Antibody Fv designs against bacterial small ribosomal subunit protein bS18

Target, bS18: MNRCFFCKYDFEPDYKDIENLEKFLTPRKKIVSRERSGVCAKHERTLSKQIKYARFLALIPYTSYQGEI

Starting Fv, with heavy (HC) and light (LC) chains each numbered sequentially: VH: QVQLVQSGAEVKKPGASVKVSCRASGYTSTYMIISWVRQAPGQGLEWMGWIRLHKGSTDYSQKLQGRVTMTTDTSTNTVYMELRTLQSDDTAVYYCARQPNFYYDDNPDYRGYVWGQGTTVTVSS VL: DVVMTQSPLSLPVTLGQPASISCRSSQSFLESGGDGYLNWFQQGPGQSPRRLIYKISNRDSGVPDRFSGSGSGTDFTLKISRVEAEDVGVYYCMQDLQSPDTFGGGTKVEIK

Co-folded model of the target and the binder:
């Protein structure tokens, strides 16, 4: 059974595609666990790397308590 | 927000080909996946395959493999589905549909499928 | 391929009464770490389909709360708590976990 979105549709995580990366973040901007996302081990490593790149480049905020004040 | 507009109805003879277009307007992304689904008169939905809008990667149903080709024109955000060697049982309404980009439910991006209006293809002698 | 079998094929209901549609898969695809990828679609007369339910029980945006989905393993159910006139149409289950994506045969809901 292949639950991995990236495997099923032949995608690769890419730090330049912020919309796609954000779909794998919780509202608090943490990376969704593999159990919830279904992402395979290979693509999880790439996804994490690309999210870290996007955070470093200030394209996505780091994990924080982003309060709805 | 995304709209899918398909080309108009077609009447074809057995043995001919048909090419149906599906143009995405509004918000699009590099991860957009378009599925093609057909529905014969009075019958259910039959999945035909999907295509990635930008990369052109495809997967086709085994029943239609060899007769169907899906392509993209990224300059116009348009996908095409071509079905060759038409037979009378290919008479159907052909739909394109945009699939959601992910499958977990705590992200507000979960907007569901967007369907085109359908294209009627009639194969008759 | 995963075969999706719906019952009943035709479901005449009285306005305001509940309706229940069954879908059975030929394989169990609920695995560790998540719900299955079982969807429900509604197609009104002369209309394109629209998704009602994804991941067994989650309502799509704009879907009234009278629609609910449930199930596990191989058995899934769509319920309409109080059928309204606009609910007339054909309902399909669909799985999109395992390629190829497959639809059930459909259940035609109509008002008595």
């Amino acid at each position: 059974m292949n639950r991995c979105f990236f495997c099923k549709y032949d995608f690769e995580p890419d730090y330049k595609d912020i919309e796609n990366l954000e779909k794998f973040l919780t509202p608090r901007k943490k990376i969704v666990s593999r159990e919830r996302s279904g992402v395979c081990a290979k693509h999880e490593r790439t996804l994490s790397k690309q999210i870290k790149y996007a955070r470093f480049l200030a394209l996505i905020p780091y994990t924080s308590y982003q309060g709805e004040i | 927000q995304v709209q899918l507009v398909q080309s108009g109805a077609e009447v074809k003879k057995p043995g001919a080909s048909v090419k149906v277009s599906c143009r995405a307007s509004g918000y699009t992304s590099t991860y957009m996946i378009i599925s093609w689904v057909r529905q014969a008169p009075g019958q259910g939905l039959e999945w035909m395959g999907w295509i990635r809008l930008h990369k052109g990667s495809t997967d086709y149903s085994q029943k239609l493999q060899g007769r169907v080709t899906m392509t993209t024109d990224t300059s116009t955000n348009t996908v095409y589905m071509e079905l060759r060697t038409l037979q009378s049982d290919d008479t159907a309404v052909y739909y394109c549909a945009r699939q959601p980009n992910f499958y977990y439910d705590d992200n507000p991006d979960y907007r569901g499928y967007v369907w085109g209006q359908g294209t009627t293809v009639t194969v008759s002698s | 391929d995963v075969v999706m079998t719906q019952s009943p094929l035709s479901l005449p209901v009285t306005l305001g009464q509940p309706a229940s549609i069954s879908c059975r898969s030929s394989q169990s695809f609920l695995e560790s770490g998540g719900d299955g990828y079982l969807n429900w679609f509604q197609q009104g007369p002369g209309q394109s389909p629209r998704r009602l339910i994804y991941k067994i029980s989650n309502r799509d945006s704009g879907v009234p709360d009278r629609f609910s989905g449930s199930g596990s393993g191989t058995d899934f159910t769509l319920k309409i708590s109080r059928v309204e006139a606009e609910d007339v149409g054909v309902y399909y289950c669909m799985q999109d976990l395992q390629s190829p994506d497959t639809f059930g045969g459909g259940t035609k809901v109509e008002i008595k």

All structures and binding effects described here are computed predictions, not measurements.

Round 1 tries HC Thr30Arg/Lys55His, and predicted affinity stays about level with the starting design. In CDR-H1, the arginine gives up threonine's hydrogen bond to target Asp17 and finds no lasting partner. In CDR-H2, the histidine only grazes target Asp10, where lysine made a salt bridge. Neither original interaction appears essential, and the starting design remains the current lead.

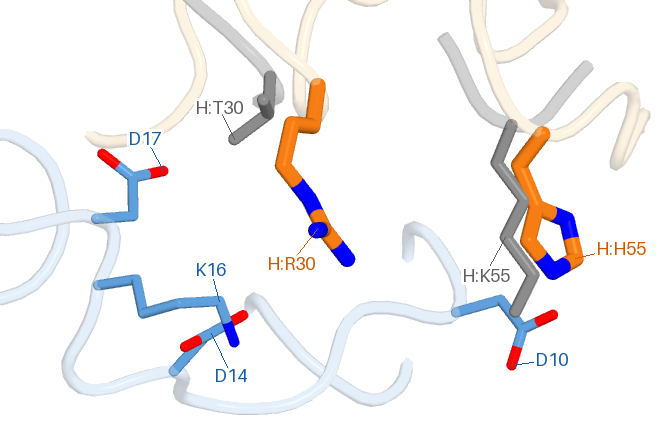
HC Thr30Arg/Lys55His near target Asp10 and Asp17, with old side chains gray, new ones orange and target residues blue. In every panel, a dashed line is a polar contact in that particular model; only those that persist from model to model count as bonds in the text.

Round 2, HC Thr30Gly with LC Tyr37Phe, leaves expected affinity essentially unchanged and is not kept. Glycine removes the side chain that bonded to target Asp17, again at no evident cost. The CDR-L1 phenylalanine rests against target Arg3, whereas tyrosine only brushed target Ser37.

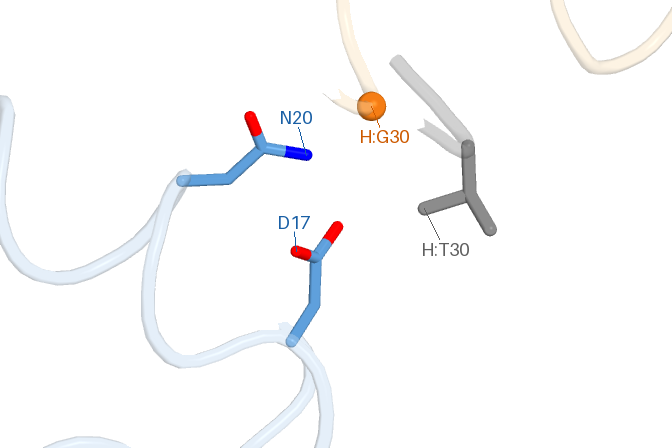
HC Thr30Gly beside target Asp17 and Asn20.

In round 3, HC Arg52Asn/Tyr104Phe gives a better predicted binder and becomes the current lead. The CDR-H2 asparagine keeps arginine's contacts with target Phe11 and the Asp10 backbone, and adds a hydrogen bond to the target Tyr9 backbone. A short amide may fit this stretch of main chain more neatly. In CDR-H3, phenylalanine loses tyrosine's bond to the target Leu25 backbone but lies against target Arg36 and Ser37 as well as Val32. Either replacement could account for the gain.

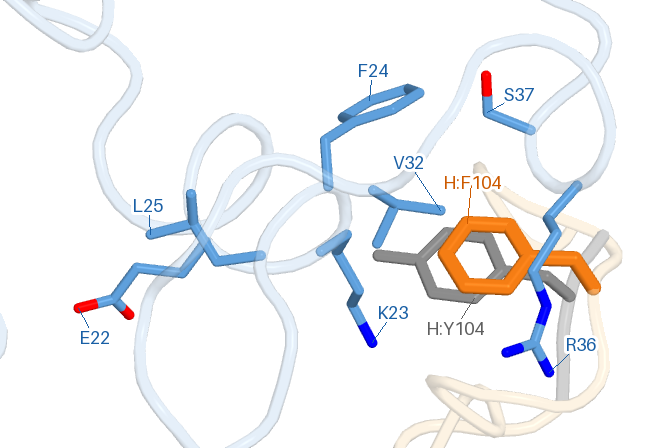
HC Tyr104Phe among target Leu25, Val32, Arg36 and Ser37.

Round 4 introduces HC Ile33Val/Tyr103Asp/Asp106Pro, which is expected to enhance affinity and is carried forward. The smaller valine in CDR-H1 still meets target Tyr9 and Phe11. In CDR-H3, the aspartate just reaches target Arg36 from a formerly idle position, while proline trades a salt bridge with that arginine for packing against target Lys23 and may stiffen the loop. The binder also repositions: HC Ser29 and Thr30 now hydrogen-bond to target Asn20, and HC Tyr31 meets target Phe5. The benefit cannot be assigned to one replacement.

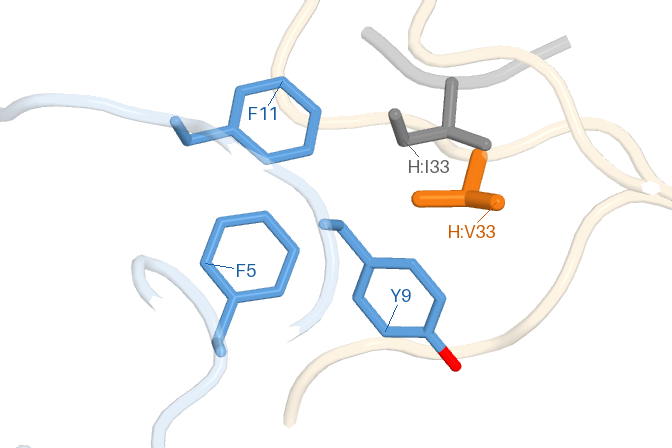
HC Ile33Val with target Phe5, Tyr9 and Phe11.

Round 5 combines HC Thr30Ile with LC Asp96Tyr and yields a poorer predicted binder. Isoleucine cannot make threonine's hydrogen bond to target Asn20, and instead sets a nonpolar group against target Asp14 and Asp17. The CDR-L3 tyrosine retains a backbone bond to target Lys8 but loses the one to Arg3. Removing a negative charge near these basic residues may contribute.

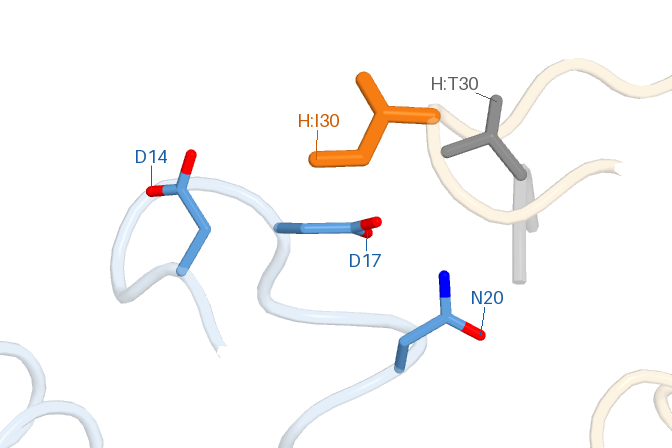
HC Thr30Ile near target Asp14, Asp17 and Asn20.

With HC Tyr110His and LC Glu31Asn, round 6 makes no appreciable difference to predicted affinity, so the current lead stands. The CDR-H3 histidine hydrogen-bonds to target Lys23 where tyrosine leaned against it, perhaps an even exchange. The CDR-L1 asparagine skims target Met1, while glutamate had no stable partner.

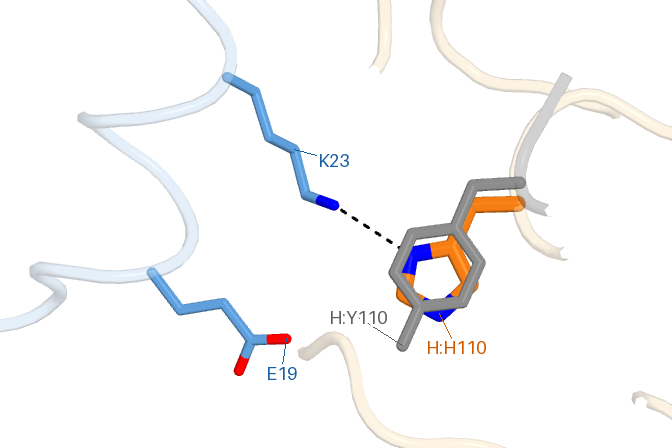
HC Tyr110His beside target Glu19 and Lys23.

Round 7, HC Phe104Tyr/Pro108Val, is expected to reduce affinity. The restored tyrosine leaves target Phe24 and Ser37 for Thr26, Pro27 and Val32, and its backbone bonds to that of target Lys23. Nearby, HC Phe102 loses target Phe5. The hydroxyl may draw the ring out of a favorable seat. However, although neither residue at HC 108 engages the target, removing proline could also loosen CDR-H3.

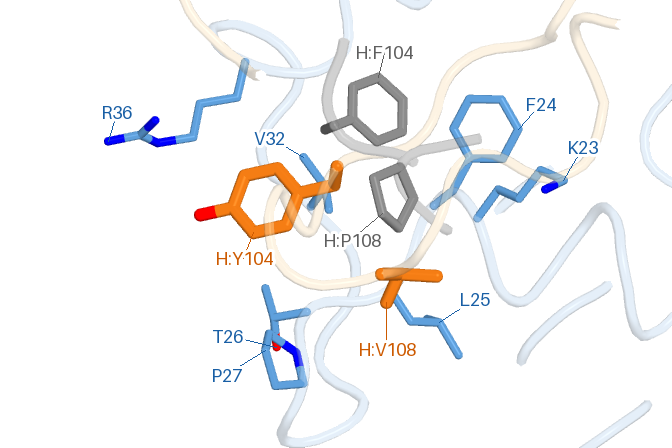
HC Phe104Tyr/Pro108Val with target Lys23, Phe24, Thr26, Pro27 and Val32.

HC Phe102Tyr/Pro106Lys with LC Glu31Asp, in round 8, is a poorer predicted binder than the current lead. The binder moves on the target, and the tyrosine holds target Phe5 and Phe24 but not Lys23. The new lysine also forfeits proline's contact with target Lys23 and scarcely reaches target Pro27. A flexible, positive side chain may be ill suited to this basic patch. LC 31 stays out of contact with either acid.

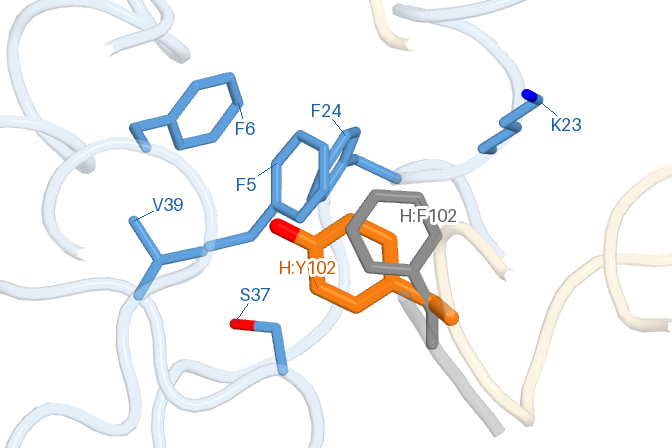
HC Phe102Tyr among target Phe5, Lys23 and Phe24.

Round 9 pairs HC Ser29His with LC Lys55Phe and is expected to reduce affinity sharply. Histidine lies against and hydrogen-bonds to target Glu19, replacing serine's bond to target Asn20. The binding geometry changes, costing the HC Thr30 bond to target Asn20 and the HC Asp105 salt bridge to target Lys23, and bringing HC Arg98 near that lysine's like charge. This rearrangement plausibly explains the loss. LC 55, in CDR-L2, has no regular contact before or after, but could act indirectly.

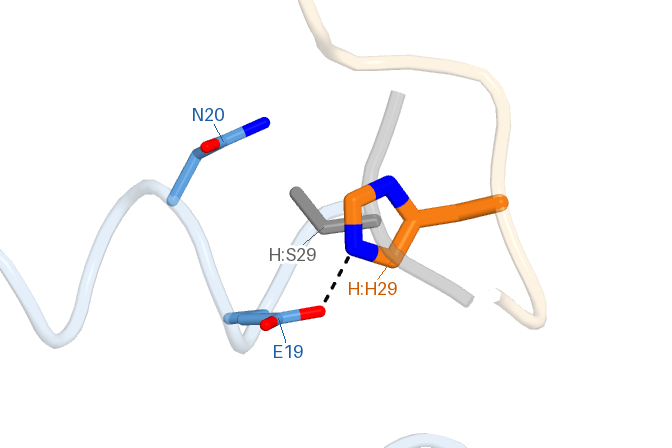
HC Ser29His near target Glu19 and Asn20, with the old binder overlaid on the new pose.

In round 10, HC Ser57Ile/Phe104Met produces a much poorer predicted binder. The CDR-H2 isoleucine still touches target Asp10 but has no hydroxyl to bond with it. Methionine keeps only a glancing contact with target Arg36, where the ring sat against target Phe24, Arg36 and Ser37. A flexible chain probably cannot stand in for that flat surface, though both replacements may hurt.

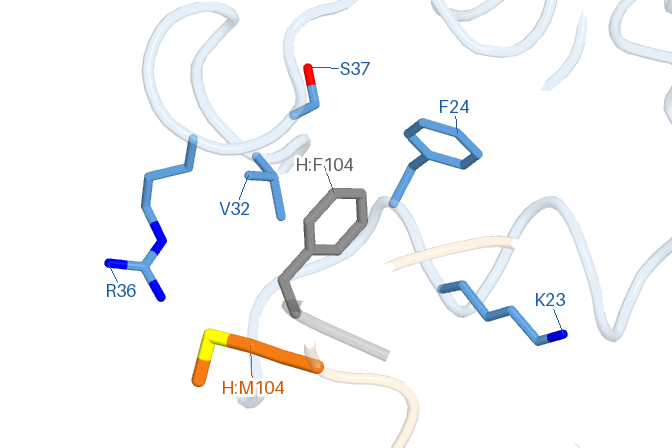
HC Phe104Met beside target Phe24, Arg36 and Ser37.

Round 11 makes HC Gly112Lys and LC Gly33Asn, together expected to enhance affinity, and this design becomes the current lead. The CDR-H3 lysine, like the glycine before it, forms no persistent contact, and the CDR-L1 asparagine only edges up to target Met1 and Asn2. HC Phe104 additionally reaches target Lys23, but the contacts do not clearly explain the gain.

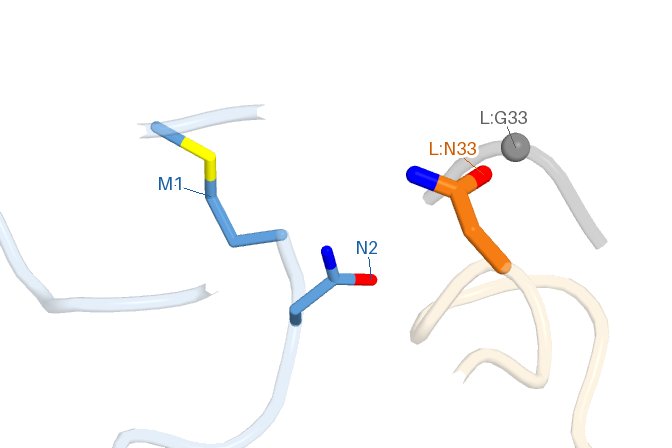
LC Gly33Asn near target Met1 and Asn2.

Round 12 tests HC Val33Tyr/Phe104Gln, a far poorer predicted binder. The complex cannot be modelled reliably, so the new contacts are unknown. Previously, valine sat against target Tyr9 and Phe11, and phenylalanine against target Lys23, Phe24, Val32, Arg36 and Ser37. Enlarging one side chain while making the other polar may disrupt both patches.

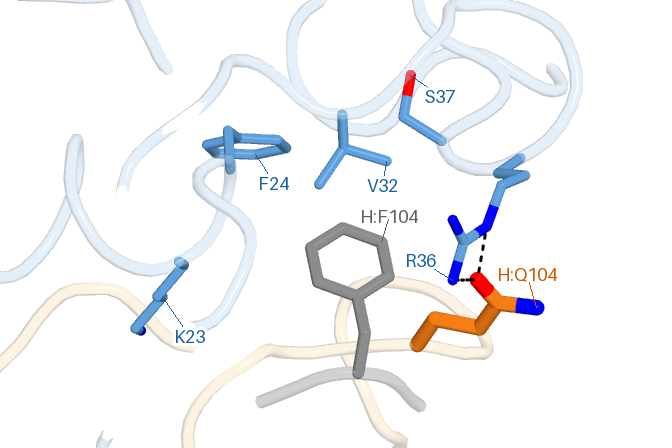
HC Phe104Gln with target Lys23, Phe24, Val32, Arg36 and Ser37.

HC Val33Tyr returns in round 13 alongside LC Tyr37His, and the pair is expected to reduce affinity. The new tyrosine keeps valine's partners, reaches target Phe5 and hydrogen-bonds to target Tyr9. Yet HC His54 loses target Phe11 and HC Phe104 loses target Val32, so the added bulk may unsettle other contacts. The histidine, meanwhile, gives up packing with target Asn2 and a bond to the target Arg3 backbone, retaining only faint contact with that arginine. Either change could be responsible.

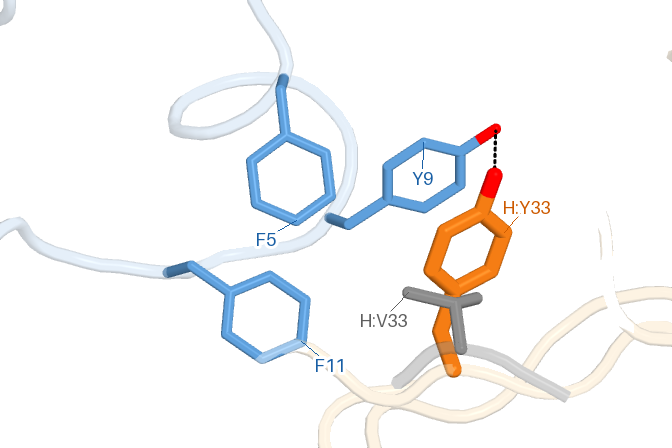
HC Val33Tyr among target Phe5, Tyr9 and Phe11.

Round 14, LC Asp35Asn/Gln98Glu, is a comparable predicted binder and is not adopted. The CDR-L1 asparagine drops aspartate's hydrogen bond to target Asn2 and merely brushes target Glu35, suggesting that the bond is dispensable. LC 98, in CDR-L3, has no consistent partner in either form.

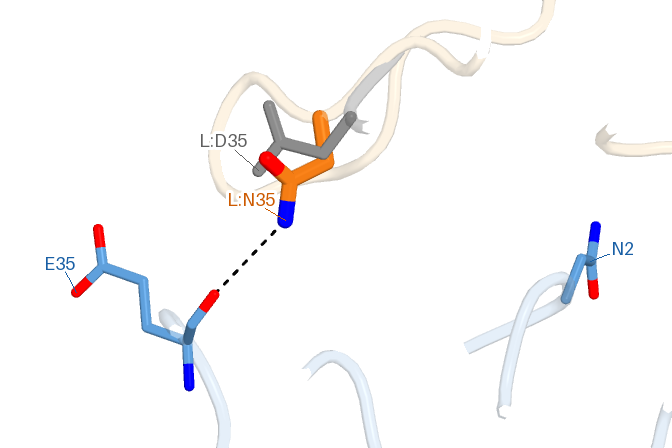
LC Asp35Asn beside target Asn2 and Glu35.

In round 15, HC Phe104Ile with LC Tyr37Ile is expected to reduce affinity greatly. HC Ile104 retains target Arg36 and Ser37 but loses target Lys23, Phe24 and Val32, and neighboring HC Asp103 loses its salt bridge to target Arg36. LC Ile37 disengages from target Asn2 and Arg3. Hydrophobicity alone seems a poor substitute for the reach of an aromatic ring at one or both sites.

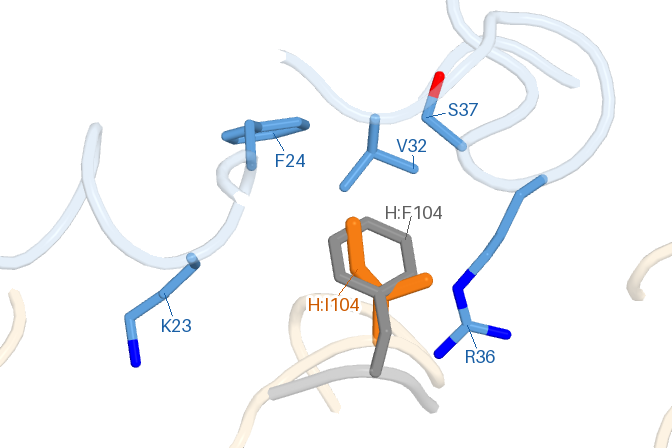
HC Phe104Ile near target Lys23, Phe24, Val32, Arg36 and Ser37.

Round 16 brings HC Ser29Phe/Gln99Val, a better predicted binder that takes over as the current lead. Phenylalanine lies along target Glu19, to which serine was hydrogen-bonded in the preceding lead. The CDR-H3 valine stays against target Tyr9 without glutamine's hydrogen bond. Nonpolar packing may serve better here because burying polar groups costs them their bonds to water, but the two effects are not separated.

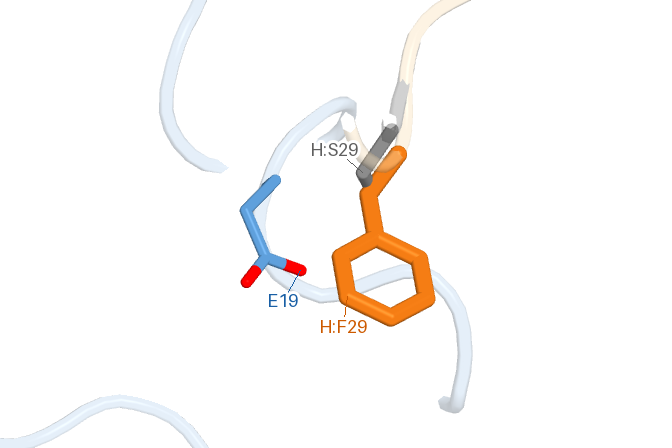
HC Ser29Phe beside target Glu19.

The best design overall comes from round 16 and is a far better predicted binder than the start, with a confidently modelled interface. It carries HC Ser29Phe/Ile33Val/Arg52Asn/Gln99Val/Tyr103Asp/Tyr104Phe/Asp106Pro/Gly112Lys and LC Gly33Asn.

Final Fv: VH: QVQLVQSGAEVKKPGASVKVSCRASGYTFTYMVISWVRQAPGQGLEWMGWINLHKGSTDYSQKLQGRVTMTTDTSTNTVYMELRTLQSDDTAVYYCARVPNFDFDPNPDYRKYVWGQGTTVTVSS VL: DVVMTQSPLSLPVTLGQPASISCRSSQSFLESNGDGYLNWFQQGPGQSPRRLIYKISNRDSGVPDRFSGSGSGTDFTLKISRVEAEDVGVYYCMQDLQSPDTFGGGTKVEIK

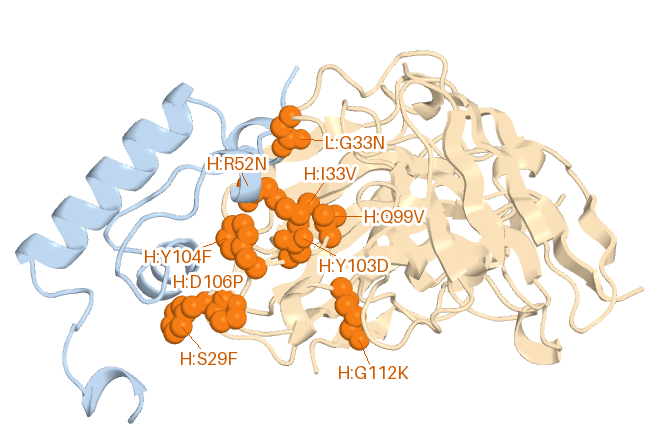
The whole final complex, with the target pale blue, the binder pale orange and side chains that differ from the start as orange spheres.

The predictions favor close packing on the target's aromatic patches, bordered by complementary charges, though each preference is inferred from combined replacements. Around target Phe5, Tyr9 and Phe11, they favor aromatic HC Tyr31 and Trp50 with compact valines at HC 33 and 99, while short polar HC Asn52 and Ser57 bond to the target at Tyr9 and Asp10. Around target Phe24, they favor phenylalanines at HC 102 and 104, with proline at HC 106. Acidic HC Asp103 and Asp105 pair with target Arg36 and Lys23, and LC Asp96 and Asp101 with target Arg3 and Lys8. LC 37 appears to suit tyrosine or phenylalanine, and HC 29 accepts phenylalanine.

The replacements to avoid, as far as these predictions go, are above all tyrosine, methionine, glutamine or isoleucine at HC 104. Tyrosine at HC 33, HC 102 or LC 96, histidine at HC 29, lysine at HC 106, isoleucine at HC 30 or 57, and histidine or isoleucine at LC 37 also appear only in poorer predicted binders.